# A minibinder against a DUF3081 domain-containing protein

The target is a DUF3081 domain-containing protein from Pseudomonadota.

Target sequence: MKCLHIDVLKMYLTKFEHKLDHKPNGQSMYTFYDGLVLNVYETGSIVFQGTAAHGDLAKQIQALIEQINAQVPA

Starting binder sequence: SSIRERIIRIIKELRDRFGDESKNVVEQLLFELENGDPDRETIIDFLTHLLDLTDDEEVKRRLRRLIRLLQ

Nothing here is measured; every structure and every effect on binding is a computed prediction.

## Helices 2 and 3 against the target's strands

We begin with V25S+E41H. The binder's Val25, on helix 2, rests against target Val47 and Gln49, and its Glu41, on helix 3, leans on target Thr43. Once the pair is introduced, the binder is predicted to become much weaker, and the starting design remains the running best. The variant cannot be placed reliably on the target. Serine may be a poor cover for the nonpolar Val47, but the histidine could also be responsible.

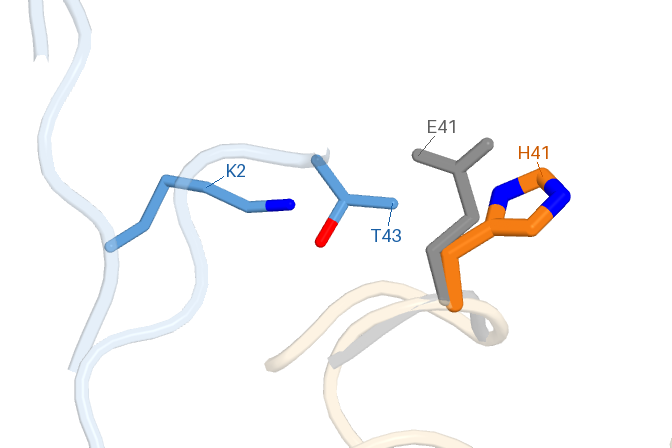
E41H near target Lys2 and Thr43, with the variant laid onto the earlier pose; in the close-ups, old side chains are gray, new ones orange and target residues blue. Each close-up shows one of several predicted models, with close polar atoms joined by dashes; the text goes by what most predictions agree on, which may be fewer bonds.

The next step is F46Y+H49V, both on helix 3. Binder Phe46 lies against target Val47, while binder His49 hydrogen-bonds to target Asn39, Tyr41 and Gln49 and presses on Asn39 and Val47. Consider this pair, which worsens predicted binding sharply. With no trustworthy model of the complex, we have no new contacts to read and cannot blame either swap individually.

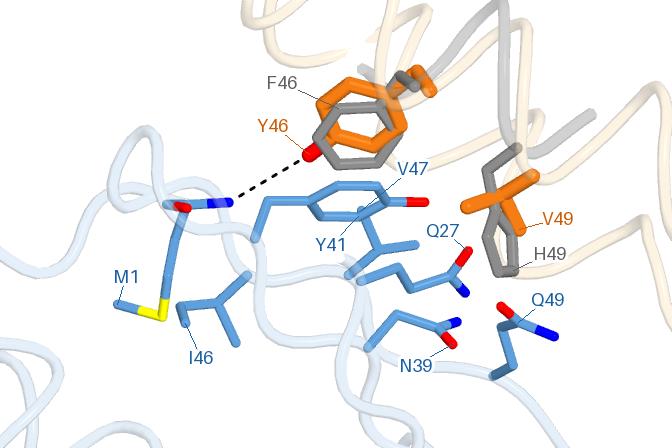
F46Y+H49V, with target Met1, Asn39, Tyr41, Val47 and Gln49.

D45S+D52T replaces two acids on the same helix. Binder Asp45 sits against target Tyr41 and Ser45 and hydrogen-bonds to Thr43 and Ser45; binder Asp52 bonds to target Asn25. Against the target, the variant is a large predicted regression from the running best, with no dependable binding geometry. A short serine probably cannot span the hydroxyls that the Asp45 carboxylate reaches, though the threonine may contribute too.

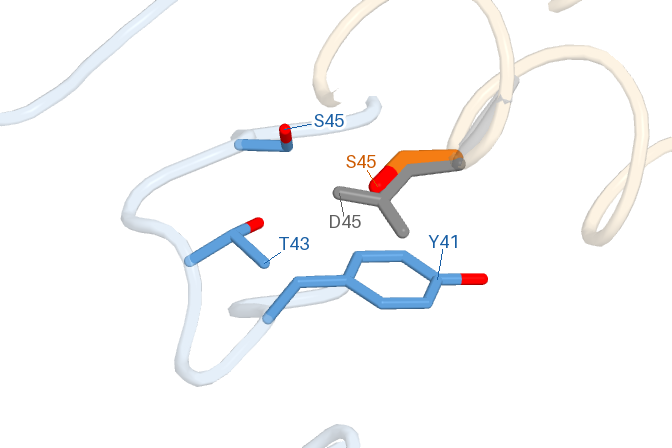
D45S laid onto the earlier pose, beside target Tyr41, Thr43 and Ser45.

V25A+E32R takes us back to helix 2. Binder Val25 covers target Val47 and Gln49, and binder Glu32 lies along target Met1, hydrogen-bonding to its backbone. Once these swaps are in, the binder is expected to be far weaker, and its placement becomes uncertain. Alanine offers less nonpolar surface and arginine reverses a charge, so either is a plausible cause.

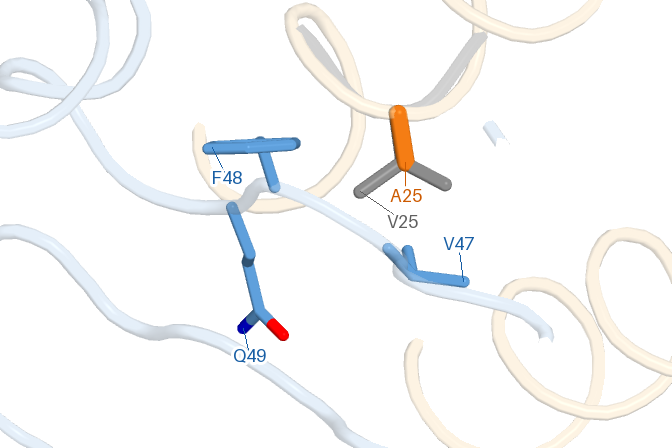
V25A laid onto the earlier pose, facing target Val47, Phe48 and Gln49.

## The Asn25 edge and the target's N-terminus

T48D changes a helix 3 threonine that only grazes target Asn25. Consider this single swap, which improves modelled binding and becomes the running best. The aspartate also makes only glancing contact with Asn25, and binder Glu41 slips off target Thr43. A carboxylate may suit this polar edge, but the contacts do not explain the gain.

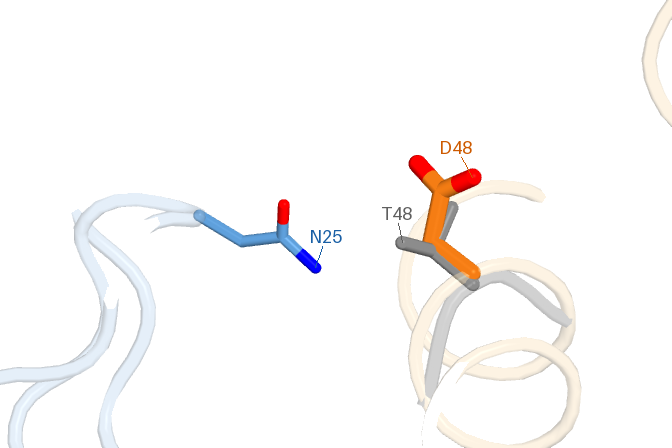
T48D beside target Asn25.

With Asp48 carried forward, E32K alters just the binder glutamate that engages target Met1 and its backbone. The predicted result is a steep regression from the running best, and no convincing complex forms in the model. Charge is the likely reason: the start of the target chain presents an amino terminus and Lys2, which should welcome an acid and repel lysine. That would fit the earlier arginine as well.

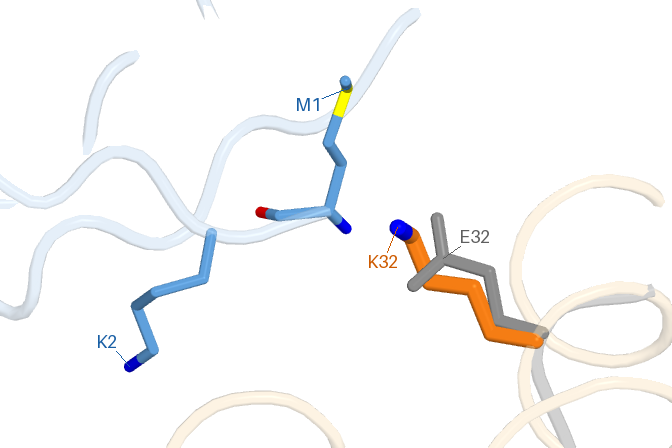
E32K laid onto the earlier pose, near target Met1 and Lys2.

## Helix 3 over Tyr41 and its neighbors

Next comes H49V+D52Q. Binder His49 bonds to target Asn39, Tyr41 and Gln49 and touches Val47, and binder Asp52 bonds to target Asn25. Once both are replaced, the binder is predicted to be tighter, and this becomes the running best.

Val49 nestles against target Asn39, Tyr41 and Val47, and the longer Gln52 hydrogen-bonds to target Gln27. Binder Asp48 now bonds to target Asn25 and binder Asn24 to target His54, while binder Glu41 returns to Thr43. Binder Gln28, Glu32 and Thr42 lose their bonds to the target's Ile46 backbone, Met1 backbone and Ser45, respectively. Nonpolar packing may compensate for the histidine's bonds, but the credit belongs to the pair. H49V also appeared in a much weaker variant, so its context evidently matters.

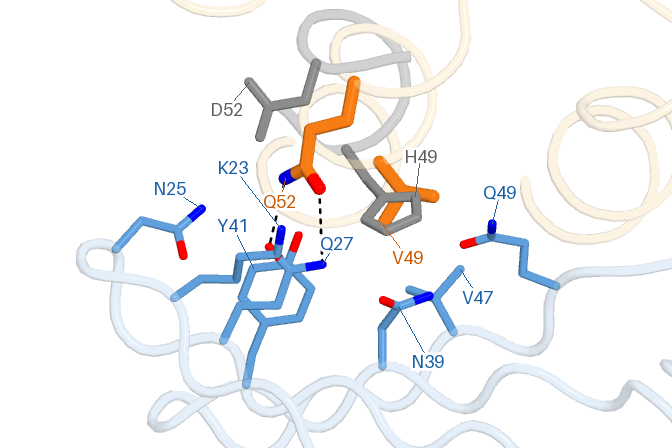
H49V+D52Q, with target Asn25, Gln27, Asn39, Tyr41, Val47 and Gln49.

Q52E turns the binder amide that bonds to target Gln27 into an acid of nearly the same shape. Consider this small change, which greatly worsens predicted binding and leaves the binder without a well-defined position. Glutamate cannot donate a hydrogen bond as glutamine can, which may matter at Gln27. Charge alone is an incomplete explanation, since the shorter Asp52 was accommodated in earlier designs.

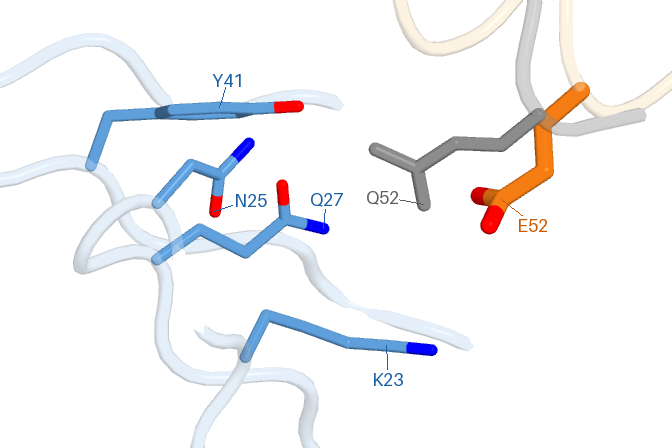
Q52E among target Lys23, Asn25, Gln27 and Tyr41.

D45L+D48M makes two binder acids nonpolar. Asp45 lies on target Tyr41 and bonds to Thr43 and Ser45, and Asp48 bonds to both Asn25 and Tyr41 of the target in the running best. Against the target, the computed outcome is a major regression, with no credible docked arrangement. Neither new side chain can replace those hydrogen bonds, so polar target groups would probably be covered without partners.

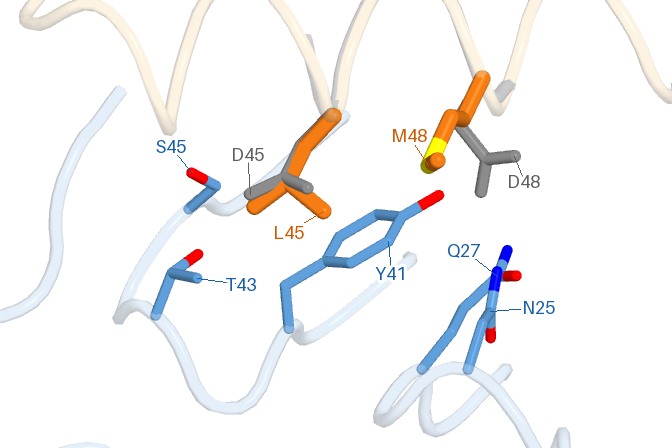
D45L+D48M laid onto the earlier pose, over target Asn25, Tyr41, Thr43 and Ser45.

## The target's loops at the rim

In N24A+T42D, binder Asn24 starts out against target Ala53, bonded to His54 and the Gly50 backbone, while binder Thr42 bonds to target Lys2. Once the swaps are made, the binder is predicted to be neither appreciably tighter nor weaker, and the running best stays as it is.

Ala24 only brushes the loop and target Phe48, and Asp42 bonds to target Ser45. Binder Glu27 picks up target His54, and binder Gln28 and Glu32 recover their backbone bonds to target Ile46 and Met1, though Gln28 stops resting on Phe48. Gains and losses seem to cancel.

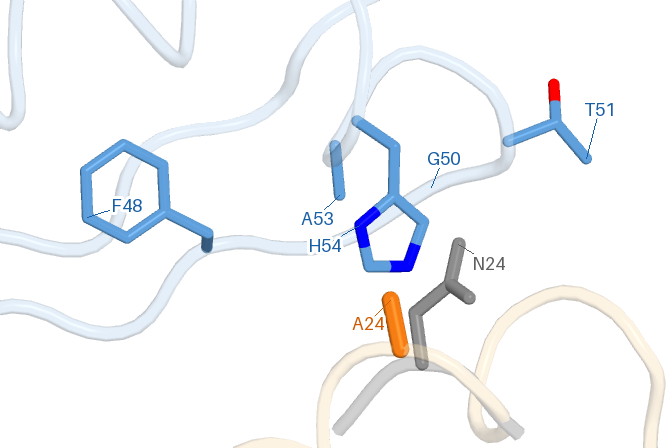
N24A beside target Phe48, Gly50, Ala53 and His54.

D39S+D48K involves binder Asp39, a loop residue salt-bridged to target Lys2, and binder Asp48, bonded to target Asn25 and Tyr41. Consider the combination, which is expected to weaken binding severely. The model finds no settled way to dock it. Serine cannot form the salt bridge and lysine cannot accept the aspartate's hydrogen bonds, and either loss might be enough.

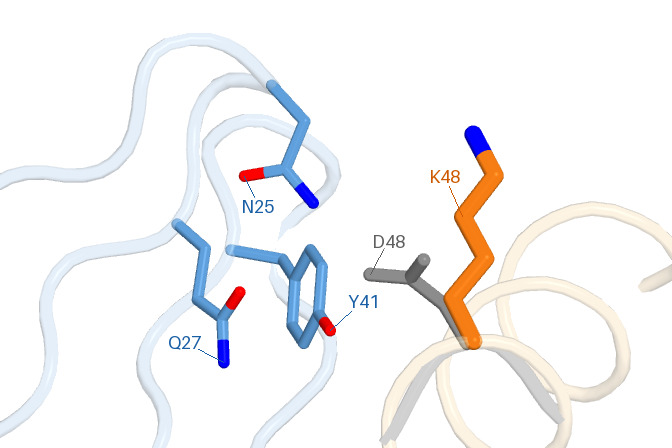
D48K laid onto the earlier pose, near target Asn25, Gln27 and Tyr41.

## The middle of the strand surface

V49S puts a small polar group where the binder's valine fits against target Asn39, Tyr41 and Val47. It is a predicted regression from the running best, though not a drastic one. Ser49 hydrogen-bonds to Asn39 and Tyr41 but gives up the packing, including that on Val47. Histidine and valine both reach Val47, so filling this space appears more valuable than the serine's bonds.

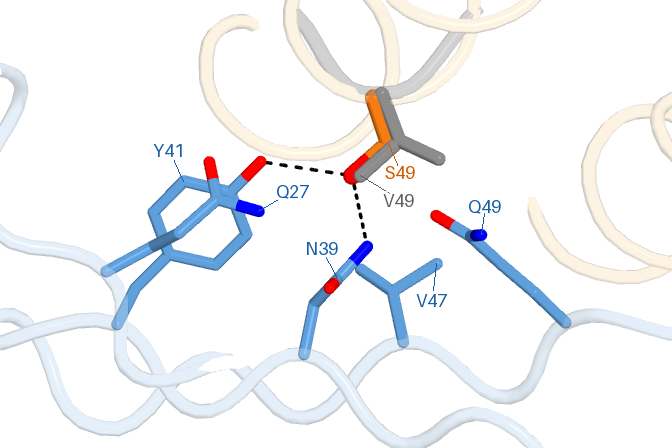
V49S facing target Asn39, Tyr41 and Val47.

D45F changes only the binder aspartate that lies on target Tyr41 and bonds to Thr43 and Ser45. Once phenylalanine is introduced, the binder becomes much weaker in the prediction and has no reliable placement. An aromatic ring might seem a natural partner for Tyr41, but it is probably too bulky here and offers nothing to the hydroxyls. This step shows that position 45 is sensitive on its own.

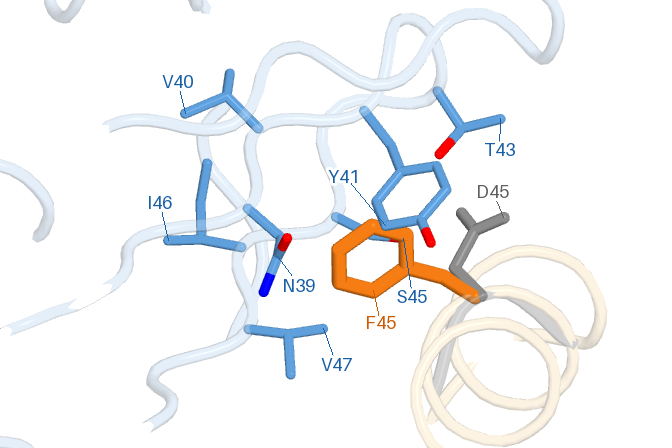
D45F laid onto the earlier pose, against target Tyr41, Thr43, Ser45 and Val47.

## Helix 2 along Val47 to His54

I7V+N24S combines a helix 1 swap, at an isoleucine with no persistent target contact, with a change to the binder asparagine that engages target Gly50, Ala53 and His54. Consider this pair, which improves predicted binding and is carried forward as the running best.

Val7 likewise has no steady target contact, and Ser24 merely skims target Phe48, Gln49, Gly50 and Ala53. Binder Glu32 regains its bond to the target's Met1 backbone. A smaller residue at 24 may let helix 2 settle differently, as that bond also returned in the alanine variant. That variant brought no overall gain, however, and Val7 could be contributing.

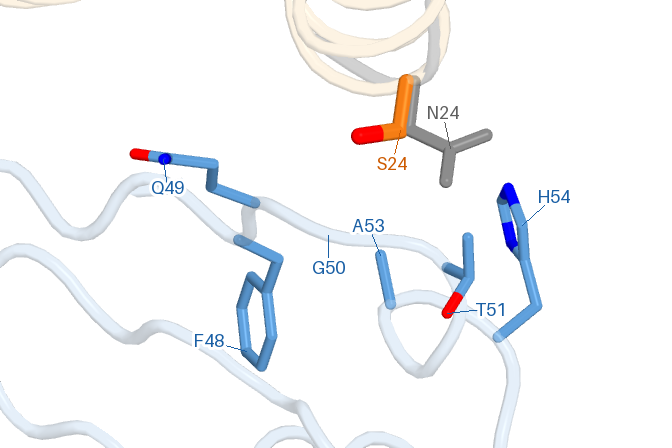
N24S beside target Phe48, Gln49, Gly50, Ala53 and His54.

V25K+Q28M alters binder Val25, seated on target Val47 and Gln49, and binder Gln28, which lies against target Phe48 and bonds to its backbone. The modelled result is a large regression from the running best, with the binding geometry unresolved. Lysine would bring a charge onto a partly nonpolar patch, and methionine lacks the amide for the backbone bond; both may hurt.

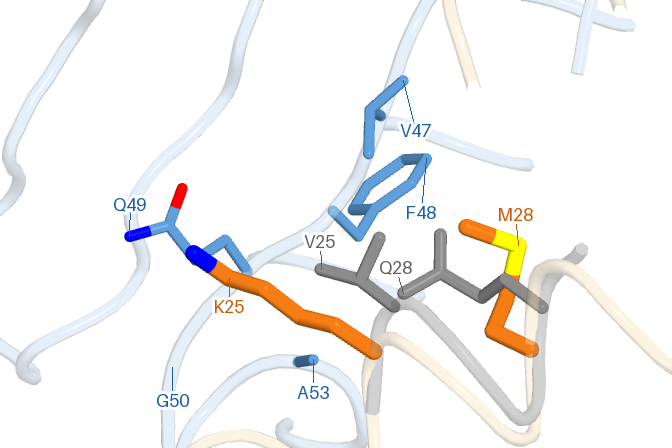
V25K+Q28M laid onto the earlier pose, along target Val47, Phe48 and Gln49.

Q28V+E32F replaces the binder side chains that bond to the target backbone, Gln28 at Phe48 and Glu32 at Met1. Once they are swapped, the binder is expected to be far weaker, and no believable complex emerges. Exposed backbone groups need polar partners, so the likely trouble is that valine and phenylalanine supply none.

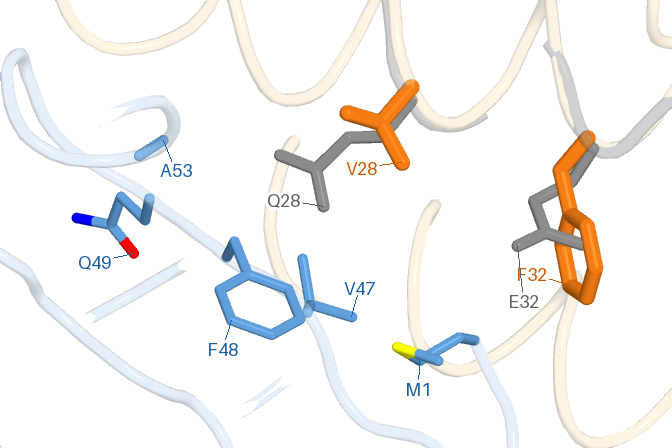
Q28V+E32F laid onto the earlier pose, near target Met1, Val47 and Phe48.

## Around Val47, Thr43 and Lys2

V25L+D45Q lengthens two binder side chains. Val25 meets target Val47 and Gln49; Asp45 lies on target Tyr41 and Ser45 and bonds to Thr43 and Ser45, with a backbone bond to Tyr41 as well. Consider these fairly conservative swaps, which lower predicted binding greatly and leave the docking uncertain. Leucine stays nonpolar and glutamine stays polar, so size or the lost charge may be at fault, though we cannot say at which position.

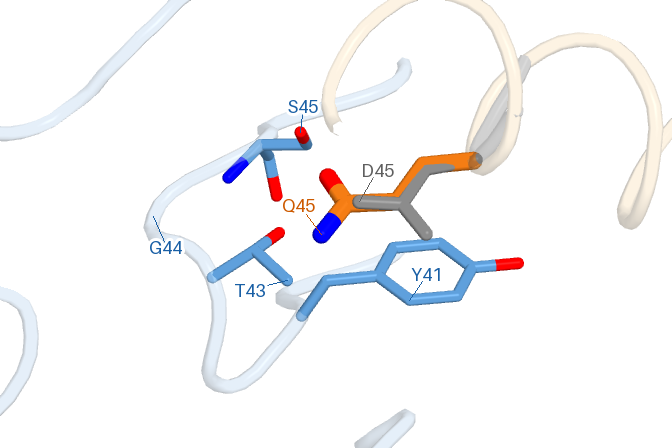
D45Q laid onto the earlier pose, beside target Tyr41, Thr43, Gly44 and Ser45.

E41S+F46Y changes binder Glu41, which leans on target Thr43, and binder Phe46, which lies on target Val47. Against the target, this is a predicted improvement on the running best, and both swaps are kept.

Ser41 stays against Thr43 and adds a hydrogen bond to target Lys2. Tyr46 keeps its ring on Val47 and bonds to the target's Met1 backbone. Adding polar contacts while preserving packing plausibly explains the gain, but neither swap is isolated. F46Y fared badly alongside H49V in the starting design, yet the two coexist here, presumably helped by the other changes.

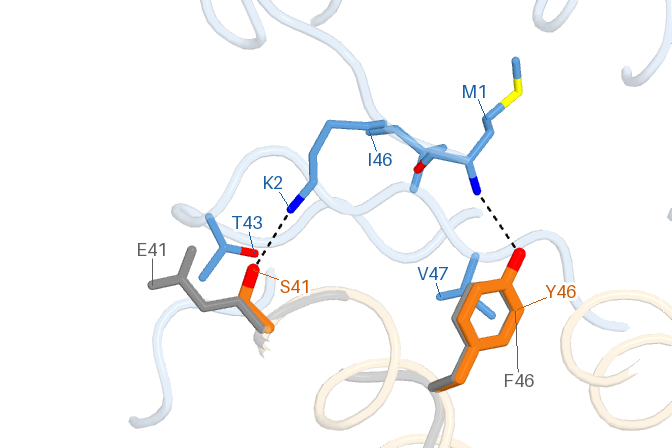
E41S+F46Y, with target Met1, Lys2, Thr43 and Val47.

## The complex as a whole

The best design overall carries I7V+N24S+E41S+F46Y+T48D+H49V+D52Q. It is predicted to bind far better than the start, with a confidently modelled interface.

Final binder sequence: SSIRERVIRIIKELRDRFGDESKSVVEQLLFELENGDPDRSTIIDYLDVLLQLTDDEEVKRRLRRLIRLLQ

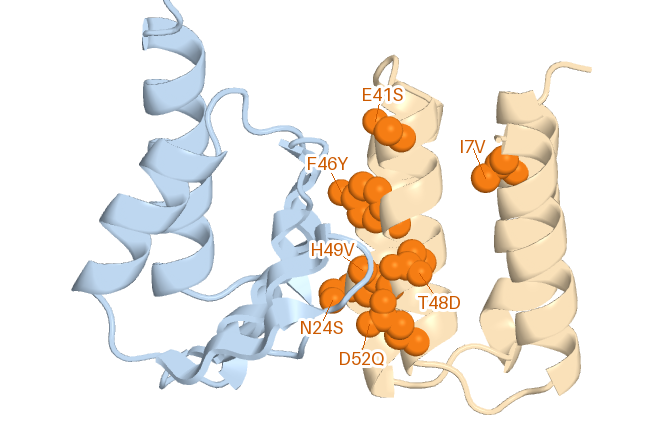
The whole final complex, with the target pale blue, the binder pale orange and side chains that differ from the start as orange spheres.

## What this target wants

The predictions favor a compact nonpolar center over target Val47, supplied by binder Val25, Val49 and the ring at 46, with Leu53 against target Gln49. Serine at 49 is less favorable despite its hydrogen bonds. Every variant replacing Val25 fares poorly, although each includes another swap.

Around that center, they favor closely matched polar side chains. Binder Asp45 serves target Thr43 and Ser45, Asp48 serves Asn25 and Tyr41, Gln52 reaches Gln27, and Gln28 bonds to the Phe48 backbone. At the target's N-terminus, the preferred arrangement has acids at binder positions 32 and 39 and hydroxyls at 41, 42 and 46, engaging Lys2 and the Met1 backbone. Position 24 appears to tolerate a small residue.

The clearest things to avoid, from single swaps, are a positive charge at 32, a bulky aromatic at 45 and glutamate at 52. Paired swaps also argue, less directly, against nonpolar replacements for Gln28 or Asp48 and against losing the Asp39 salt bridge. Since the same swap can appear in both favored and disfavored designs, each choice is best judged together with its neighbors.